# A nanobody against phosphoribosylaminoimidazole-succinocarboxamide synthase 1

The starting design was a 124-residue nanobody modelled with its CDR3 lying along the N-terminal strand of the target, phosphoribosylaminoimidazole-succinocarboxamide synthase 1. No experiment stands behind the structures or binding outcomes described here; all are predictions.

Target sequence: MTTRRKKIYEGKAKILYEGPEPGTLIQYFKDDATAFNAQKKAILEGKGVINNRISEYIMTRLNGIGVQNHFIRRLNLREQLIKEVEIVPLEVVVRNIAAGSIATRLGLTEGQPLPRSIIEFYYKDDKLGDPMVTEEHITAFNWAATQEIDDMMAMALRVNDYLSGLFAGVGITLVDFKVEFGRVYEGDFSRVILADEISPDSCRLWDTVTNEKLDKDRFRRDLGNVIESYTEVARRLGIMKEMPTVIQGGVH

Starting binder: DVQLVESGGGLVQPGGSLRLSCAYSGSISSLIDVDWYRQAPGKERELVAGIALNSVLGADSTNYADSVKGRFTISRDSAKNTVYLQMNSLKPEDTAVYYCNANEITDEYLTNYWGQGTQVTVSS

Here is the predicted structure of the unmutated complex.
């Protein structure tokens, strides 16, 4: 028996397929890694498996605290069942510590604490390189309504509070993260919910004591041990355990 | 084209053990994982365990439903193109038809191959 589901969309790190029920999709987690607007590429074997489990863990808990998101359940090692949403064409970034483009743009020292959490918006357009945009740009071009922006900001800050506490509890500092949102329609009304993923691909995560990077910056900067670091994040969260050293042949 | 054949099902008393086998054959070079699902009467098909065929993660290449963790073990024998599900400490709620599933990705499609299933019955 064979089931075939049509590809709806393929991104840099994920593929979307038709779901088994109306209003659902299957989100597949790739091992592909890209950076610098696809100028740097690699295959990081196992990355999709780790990110699937980390994102499942986080999205499930976010639902439990009232941050609604598209995650329904994990189907297997690389697939999640998700709600189909109309993607808002924005990336929403919350920053707590200076790193990446904010440091370059504002002349900050990497590692410098910010005066408060800062929300930034980026327009999702690969040809333009996902430029930073203001709320005035967003409303003027009708990419989102004012109320939707307020809702996304409120939800992003709640995600920031939750993730900061979660990671702090396992000795990891949340430096920044990126989220995406999508619209769901309920009759004549719509609301935004969290979409995409939350994982070491979408966060900057530093060991609190050593400042060792445990995220995609290891790929961006050629620091090595990318998969080992993603696995360490999952292990600290209690998602993964030690690797077995014995091949199963019916002896266990 | 991929074919999956399950075997090893049967009737067992509570606390007993069974080992299921899933032999996969055909154009298998593009398969990325093999999973076990189960379906009890009147219930939806649910994931039981999965294993990646080409994984560098070792222990993290496997996945288990919470209801079977510590009791079931998924493993593979690459030389025989076979995935096993060792089921220990079986309970009446484990009664179901068990299905093997394999996943293939092409440029346009996600394709799931399913076996015909094997019945597991746990009754006192």
């Amino acid at each position: 028996m064979t089931t075939r589901r049509k590809k709806i969309y393929e991104g840099k790190a994920k593929i979307l397929y038709e779901g088994p029920e109306p209003g659902t999709l299957i989100q597949y987690f790739k091992d592909d890694a890209t950076a610098f607007n696809a100028q740097k590429k690699a295959i990081l074997e196992g990355k999709g498996v780790i990110n699937n489990r980390i994102s499942e863990y986080i999205m499930t808990r976010l639902n439990g605290i009232g941050v609604q998101n598209h995650f329904i359940r994990r189907l297997n090692l690389r697939e999640q069942l998700i709600k189909e949403v109309e993607i808002v064409p924005l990336e929403v970034v919350v920053r707590n510590i200076a790193a990446g483009s904010i440091a370059t743009r504002l002349g900050l020292t990497e590692g410098q604490p910010l005066p408060r959490s800062i929300i930034e918006f980026y327009y999702k357009d690969d040809k333009l390189g996902d430029p930073m945009v203001t709320e005035e740009h967003i409303t003027a071009f009708n990419w989102a309504a004012t109320q939707e922006i307020d809702d996304m900001m409120a939800m992003a800050l709640r995600v920031n509070d939750y993730l900061s506490g979660l990671f702090a509890g396992v000795g990891i500092t949340l430096v920044d993260f990126k989220v995406e949102f999508g619209r769901v329609y309920e009759g004549d009304f719509s609301r935004v919910i969290l979409a995409d993923e939350i994982s070491p691909d979408s966060c900057r995560l530093w060991d609190t004591v050593t400042n060792e990077k445990l995220d995609k910056d290891r790929f961006r900067r050629d620091l090595g041990n990318v998969i080992e670091s993603y696995t360490e994040v999952a292990r600290r969260l209690g998602i993964m355990k030690e690797m077995p050293t014995v091949i199963q042949g019916g002896v266990h | 084209d991929v074919q999956l054949v399950e075997s090893g099902g049967g009737l067992v008393q509570p606390g007993g053990s069974l080992r299921l086998s899933c032999a996969y054959s055909g154009s298998i070079s593009s398969l990325i994982d093999v999973d076990w699902y189960r379906q009890a009467p009147g219930k939806e098909r649910e994931l039981v365990a999965g294993i990646a065929l080409n994984s560098v993660l070792g222990a993290d290449s496997t996945n288990y439903a919470d209801s079977v963790k510590g009791r079931f073990t998924i493993s593979r024998d690459s030389a025989k193109n076979t995935v096993y599900l060792q089921m220990n400490s079986l309970k009446p709620e484990d009664t179901a038809v068990y299905y093997c599933n394999a996943n293939e990705i092409t440029d346009e499609y996600l394709t799931n191959y399913w076996g015909q299933g094997t019945q597991v019955t746990v009754s006192s």

Residues are numbered sequentially along each chain, without an antibody numbering scheme. Binder Glu108, Leu110, Asn112 and Trp114 paired backbone to backbone with target Lys7, Arg5, Thr3 and Met1. In CDR2, Leu57 rested against target Gly46, Val49 and Ile50, while CDR1 and framework residues met the target between Arg74 and Leu77. Each step was compared with the parent sequence, meaning the best design up to that point.

## Step 1: Thr111Tyr

Thr111 in CDR3, which lay against target Arg4, became tyrosine. Next to the parent sequence, the variant was predicted to bind worse and was dropped. No reliable pose emerged to show why.

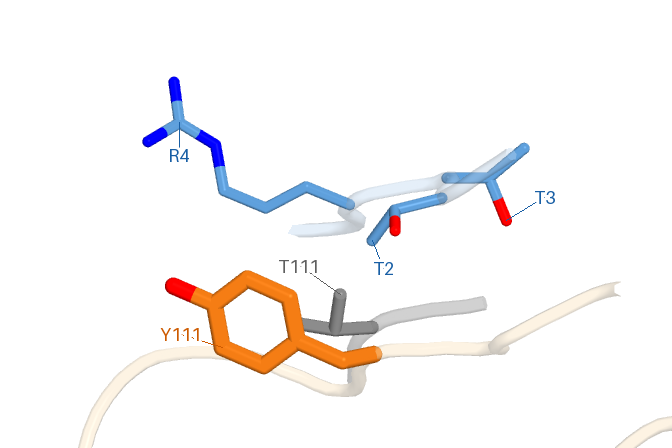
Thr111Tyr, with the old side chain gray, the new one orange, and target Thr2, Thr3 and Arg4 blue. Throughout, dashed lines are the polar contacts of just the one model drawn; only those that persist from model to model count as bonds in the text.

## Step 2: Ile105Glu

Glutamate replaced CDR3 Ile105, a neighbour of target Tyr28. This weakened predicted binding, and isoleucine stayed. The variant could not be placed with confidence, but a charge may have been unwelcome at a nonpolar contact.

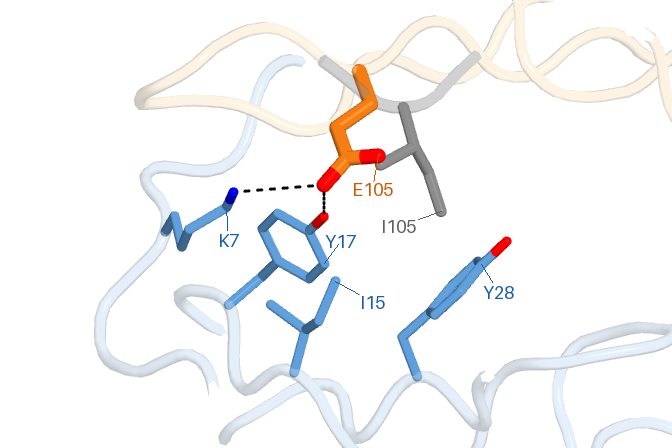
Ile105Glu with target Lys7, Ile15, Tyr17 and Tyr28.

## Step 3: Glu108Lys

This change reversed the charge of CDR3 Glu108, whose backbone paired with target Lys7. Calculations indicated that it disfavored complex formation, so it was discarded. The pose was uncertain, leaving repulsion from the target's basic strand as a conjecture.

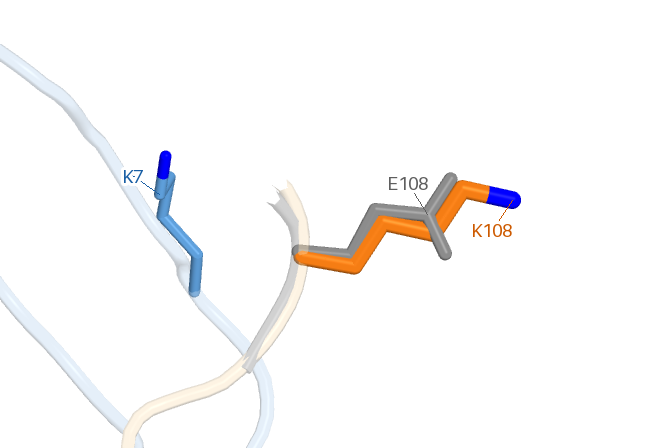
Glu108Lys with target Lys7.

## Step 4: Tyr109Trp

CDR3 Tyr109 leaned on target Arg4 and Lys6. Given tryptophan there, the binder was expected to bind worse, and tyrosine was kept. There was no dependable model of how the larger ring sat.

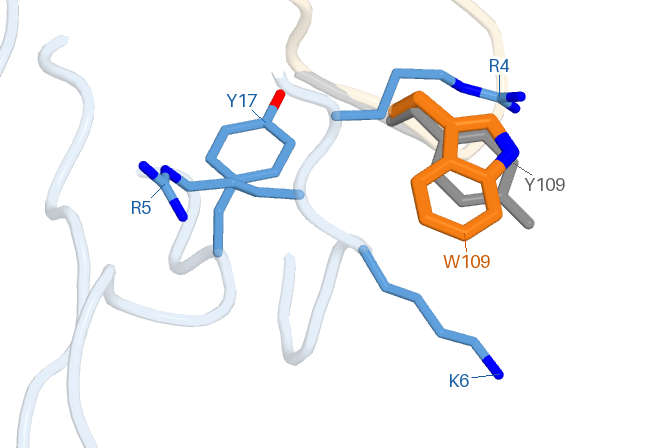
Tyr109Trp with target Arg4, Arg5, Lys6 and Tyr17.

## Step 5: Asn54Arg

Asn54 in CDR2, which had no consistent target contact, became arginine. The result was a large predicted improvement, and the variant became the parent sequence.

Arg54 only grazed target Glu45, although opposite charges can attract at a distance. Elsewhere, binder Ile32 moved from target Tyr28 to Arg78, and binder Asp33 gained contact with target Leu77 and a salt bridge to Arg78. Some of the benefit may thus have been indirect.

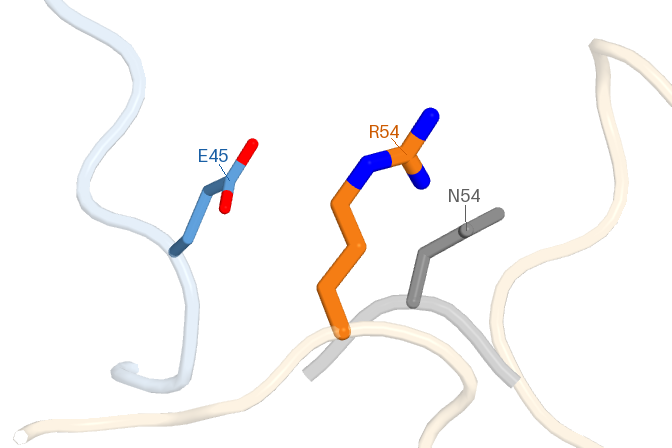
Asn54Arg with target Glu45.

## Step 6: Arg54Thr

Arg54, at the fringe of target Glu45, was then exchanged for threonine. Relative to its parent, this variant was computed to bind far worse, so arginine remained. Thr54 also just brushed Glu45, and binder Ile32 returned from target Arg78 to Tyr28. With two short, neutral residues trailing arginine, its charge or reach probably mattered.

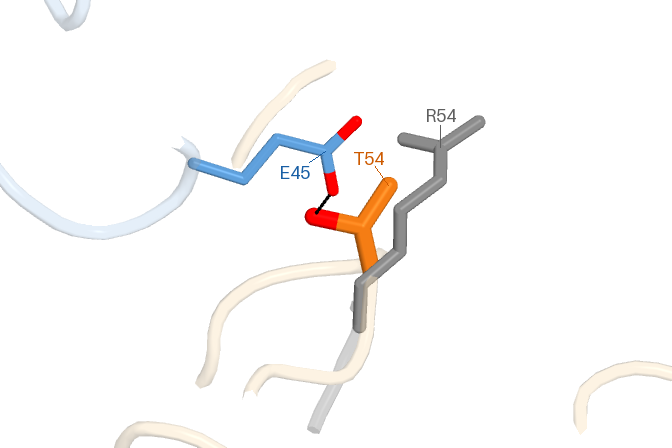
Arg54Thr with target Glu45.

## Step 7: Asp35His + Ala52Leu + Ile105Pro

Histidine replaced CDR1 Asp35, which by now scarcely reached target Asn76 and Leu77. Leucine replaced CDR2 Ala52, also at the edge of Leu77, and proline replaced CDR3 Ile105, which touched target Ile15 and Tyr28. Together the changes strengthened modelled binding and were carried forward.

In a shifted pose, His35 lay against Asn76 and Leu77 and hydrogen-bonded to the Leu77 backbone. Leu52 reached target Val49, and Pro105 kept the Tyr28 contact. This step alone could not apportion the credit.

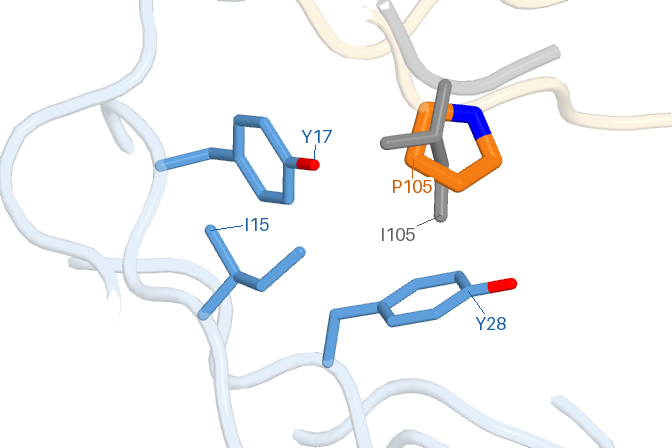
Ile105Pro with target Ile15, Tyr17 and Tyr28.

## Step 8: Tyr113Gln

CDR3 Tyr113, resting on target Thr2, became glutamine. The calculations disfavored this complex, and the parent sequence stood. Gln113 added a hydrogen bond to Thr2, but bonds from binder Asn103 to target Glu79 and from binder Asn112 to target Thr3 disappeared, perhaps outweighing the gain.

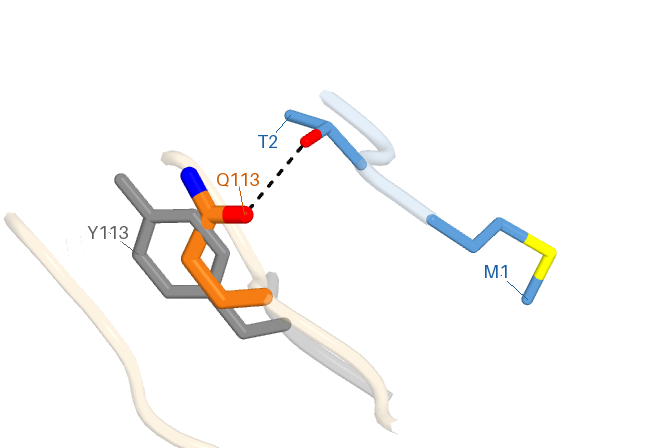
Tyr113Gln with target Met1 and Thr2.

## Step 9: Ala59Ile

CDR2 Ala59 contacted target Met243. With isoleucine in its place, the binder was expected to bind less well, so alanine stayed. Ile59 reached target Gly46, Ile50 and Ile227, but binder His35 lost its bond to the target backbone and binder Arg54 drew away from target Glu45. Accommodating the bulk apparently disturbed more useful contacts.

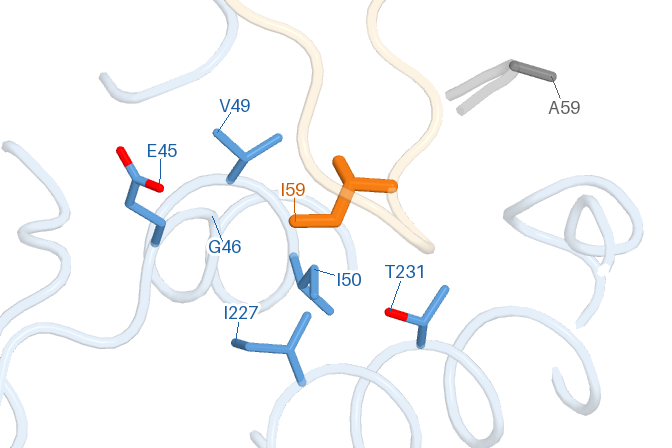
Ala59Ile, with the old binder laid onto the new pose, beside target Gly46, Ile50 and Ile227.

## Step 10: Tyr109Trp

Tryptophan was tried again at binder Tyr109, which now spanned target Arg4, Arg5 and Lys6. It was a predicted setback and was not retained. Trp109 touched the same residues, so the contacts did not explain the loss.

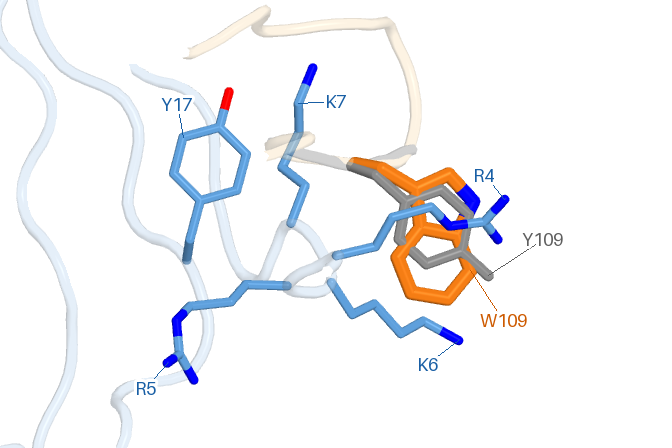
Tyr109Trp with target Arg4 through Lys7 and Tyr17.

## Step 11: Ile32Asp + Thr106Tyr + Leu110Trp

CDR1 Ile32, against target Arg78, became aspartate. In CDR3, Thr106, which made a backbone hydrogen bond with target Lys7, became tyrosine. Leu110, paired with target Arg5 and seated on Tyr17 and Tyr28, became tryptophan.

Beside the parent sequence, the variant was predicted to bind far worse and was rejected. It had no trustworthy pose. Crowding at position 110 was plausible, but no single change could be blamed.

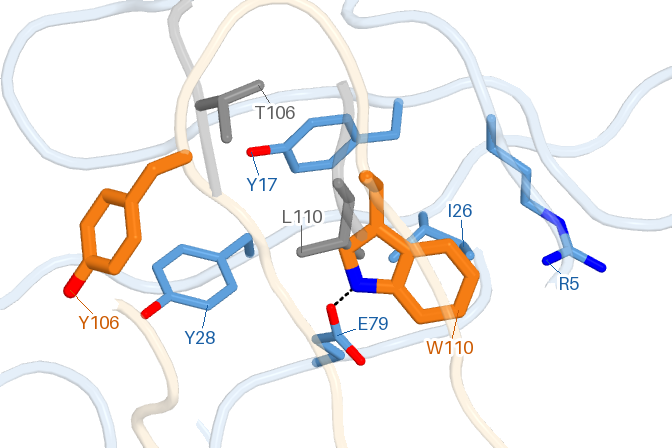
Leu110Trp and Thr106Tyr with target Arg5, Tyr17, Ile26, Tyr28 and Glu79.

## Step 12: Tyr109Glu

Glutamate replaced the binder's Tyr109 ring along target Arg4, Arg5 and Lys6. This greatly weakened computed binding, and tyrosine remained. Glu109 formed a salt bridge with Arg4, yet binder Leu57 lost its seat on target Gly46, Val49 and Ile50. Charge pairing seemed a poor substitute for the particular fit of tyrosine.

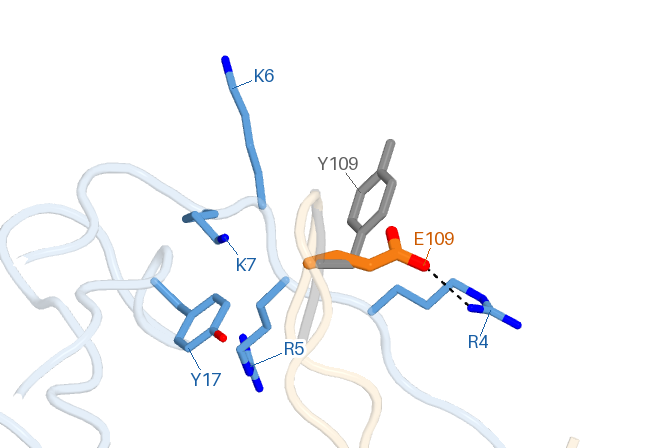
Tyr109Glu with target Arg4 through Lys7 and Tyr17.

## Step 13: His35Asp

Binder His35, which engaged target Asn76 and Leu77, reverted to aspartate. Calculations indicated that this strongly disfavored the complex, so histidine was kept. Asp35 hardly met either residue, the pose shifted, and binder Asp33 lost its salt bridge to target Arg78. The reversion isolated His35 as important in this background, probably for combining ring packing with a bond to the target backbone.

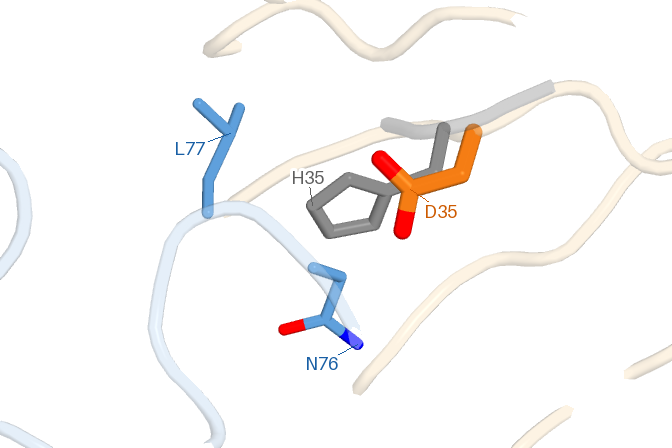
His35Asp with target Asn76 and Leu77.

## Step 14: Ser55Trp + Ala59Ile + Tyr109Val

In CDR2, Ser55 had no regular partner and Ala59 touched target Met243; in CDR3, Tyr109 covered target Arg4 through Lys6. Given tryptophan, isoleucine and valine respectively, the binder was expected to bind far worse, and none was adopted.

The pose moved. Trp55 met target Pro244 and Ile59 met target Gly46, Ile50 and Ile227, while Val109 merely skimmed the strand. Losing the ring may have compounded the cost already seen for Ala59Ile.

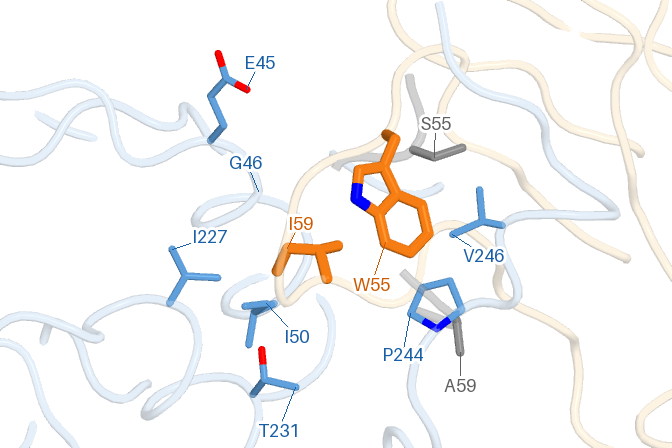
Ala59Ile and Ser55Trp, with the old binder laid onto the new pose, beside target Gly46, Ile50, Ile227 and Pro244.

## Step 15: Leu110Ile

Binder Leu110, seated on target Tyr17 and Tyr28, became its isomer isoleucine. This was a large predicted setback, and leucine stayed. Ile110 kept both contacts and the backbone pairing with target Arg5, but binder Arg54 and Asn103 lost their holds on target Glu45 and Glu79. Branching nearer the backbone may have nudged the binder, though the local contacts did not account for so large an effect.

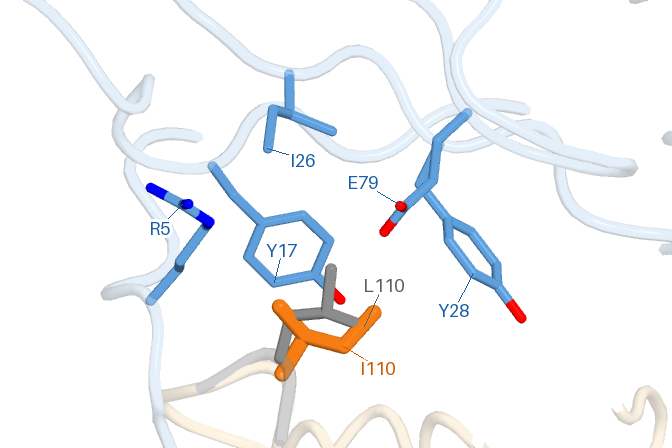
Leu110Ile with target Arg5, Tyr17, Ile26, Tyr28 and Glu79.

## Step 16: Thr106Glu

CDR3 Thr106, linked to target Lys7 by a backbone hydrogen bond, became glutamate. Compared with the parent sequence, the variant was predicted to bind worse and was set aside. The bond survived, while binder Ile32, Arg54 and Leu57 each lost a contact, with no evident local cause.

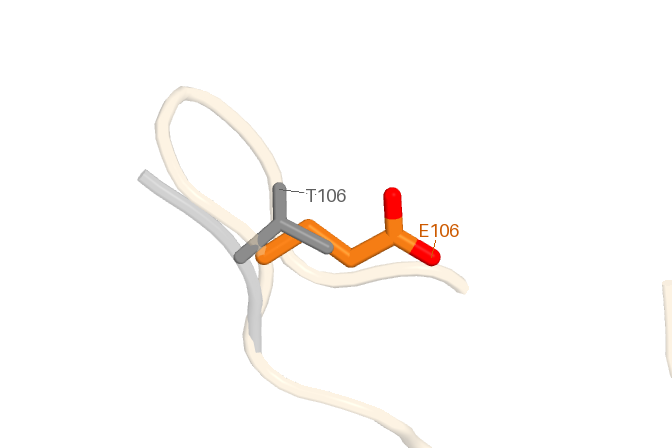
Thr106Glu, with no target residue near enough to be drawn.

## Step 17: Ile32Thr

Threonine replaced CDR1 Ile32, which lay against target Arg78. The change strengthened predicted binding and was kept. Thr32 hydrogen-bonded to Arg78, and binder Asp33 transferred its packing from target Leu77 to Arg78. A small hydroxyl-bearing side chain probably suited this charged neighbour better than a hydrocarbon did.

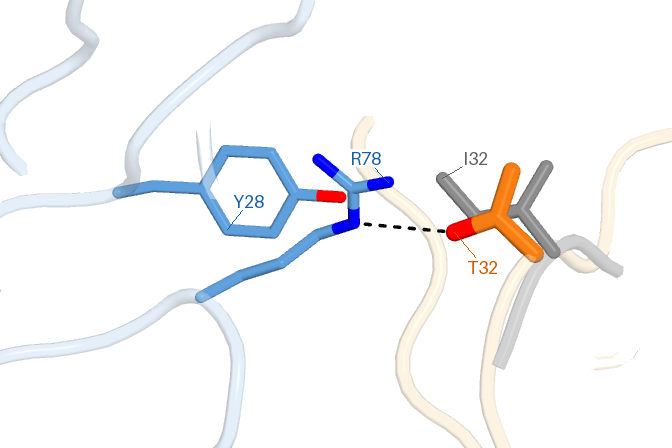
Ile32Thr with target Tyr28 and Arg78.

## The resulting design

The best design carried Ile32Thr + Asp35His + Ala52Leu + Asn54Arg + Ile105Pro. It was predicted to bind far better than the start, through a confidently modelled interface.

Final binder: DVQLVESGGGLVQPGGSLRLSCAYSGSISSLTDVHWYRQAPGKERELVAGILLRSVLGADSTNYADSVKGRFTISRDSAKNTVYLQMNSLKPEDTAVYYCNANEPTDEYLTNYWGQGTQVTVSS

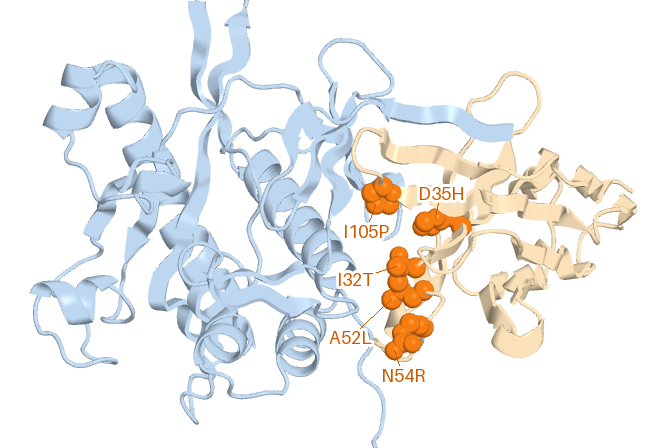
The final complex, with the target pale blue, the binder pale orange and side chains that differ from the start as orange spheres.

## What the predictions favored

The favored binder paired its CDR3 backbone with the target between Met1 and Lys7. Along that stretch, the predictions preferred tyrosine at binder position 109 over tryptophan or glutamate, and leucine over isoleucine at 110, against target Tyr17 and Tyr28. They also favored retaining binder Thr106, Glu108, Thr111 and Tyr113.

Around target Asn76 to Arg78, they favored a polar CDR1, with histidine at 35 and threonine at 32 beside the salt-bridging Asp33. In CDR2, they favored arginine at 54, ultimately salt-bridged to target Glu45, with Leu57 covering target Val49 and Ile50. Binder Leu52 and Pro105 supplied nonpolar contacts but were never tested alone.

The predictions argued against acidic side chains at binder positions 35, 105, 106 and 109, lysine at 108, and added bulk at 59 or 111. A new hydrogen bond, salt bridge or packing contact often brought no net benefit when established contacts elsewhere were lost.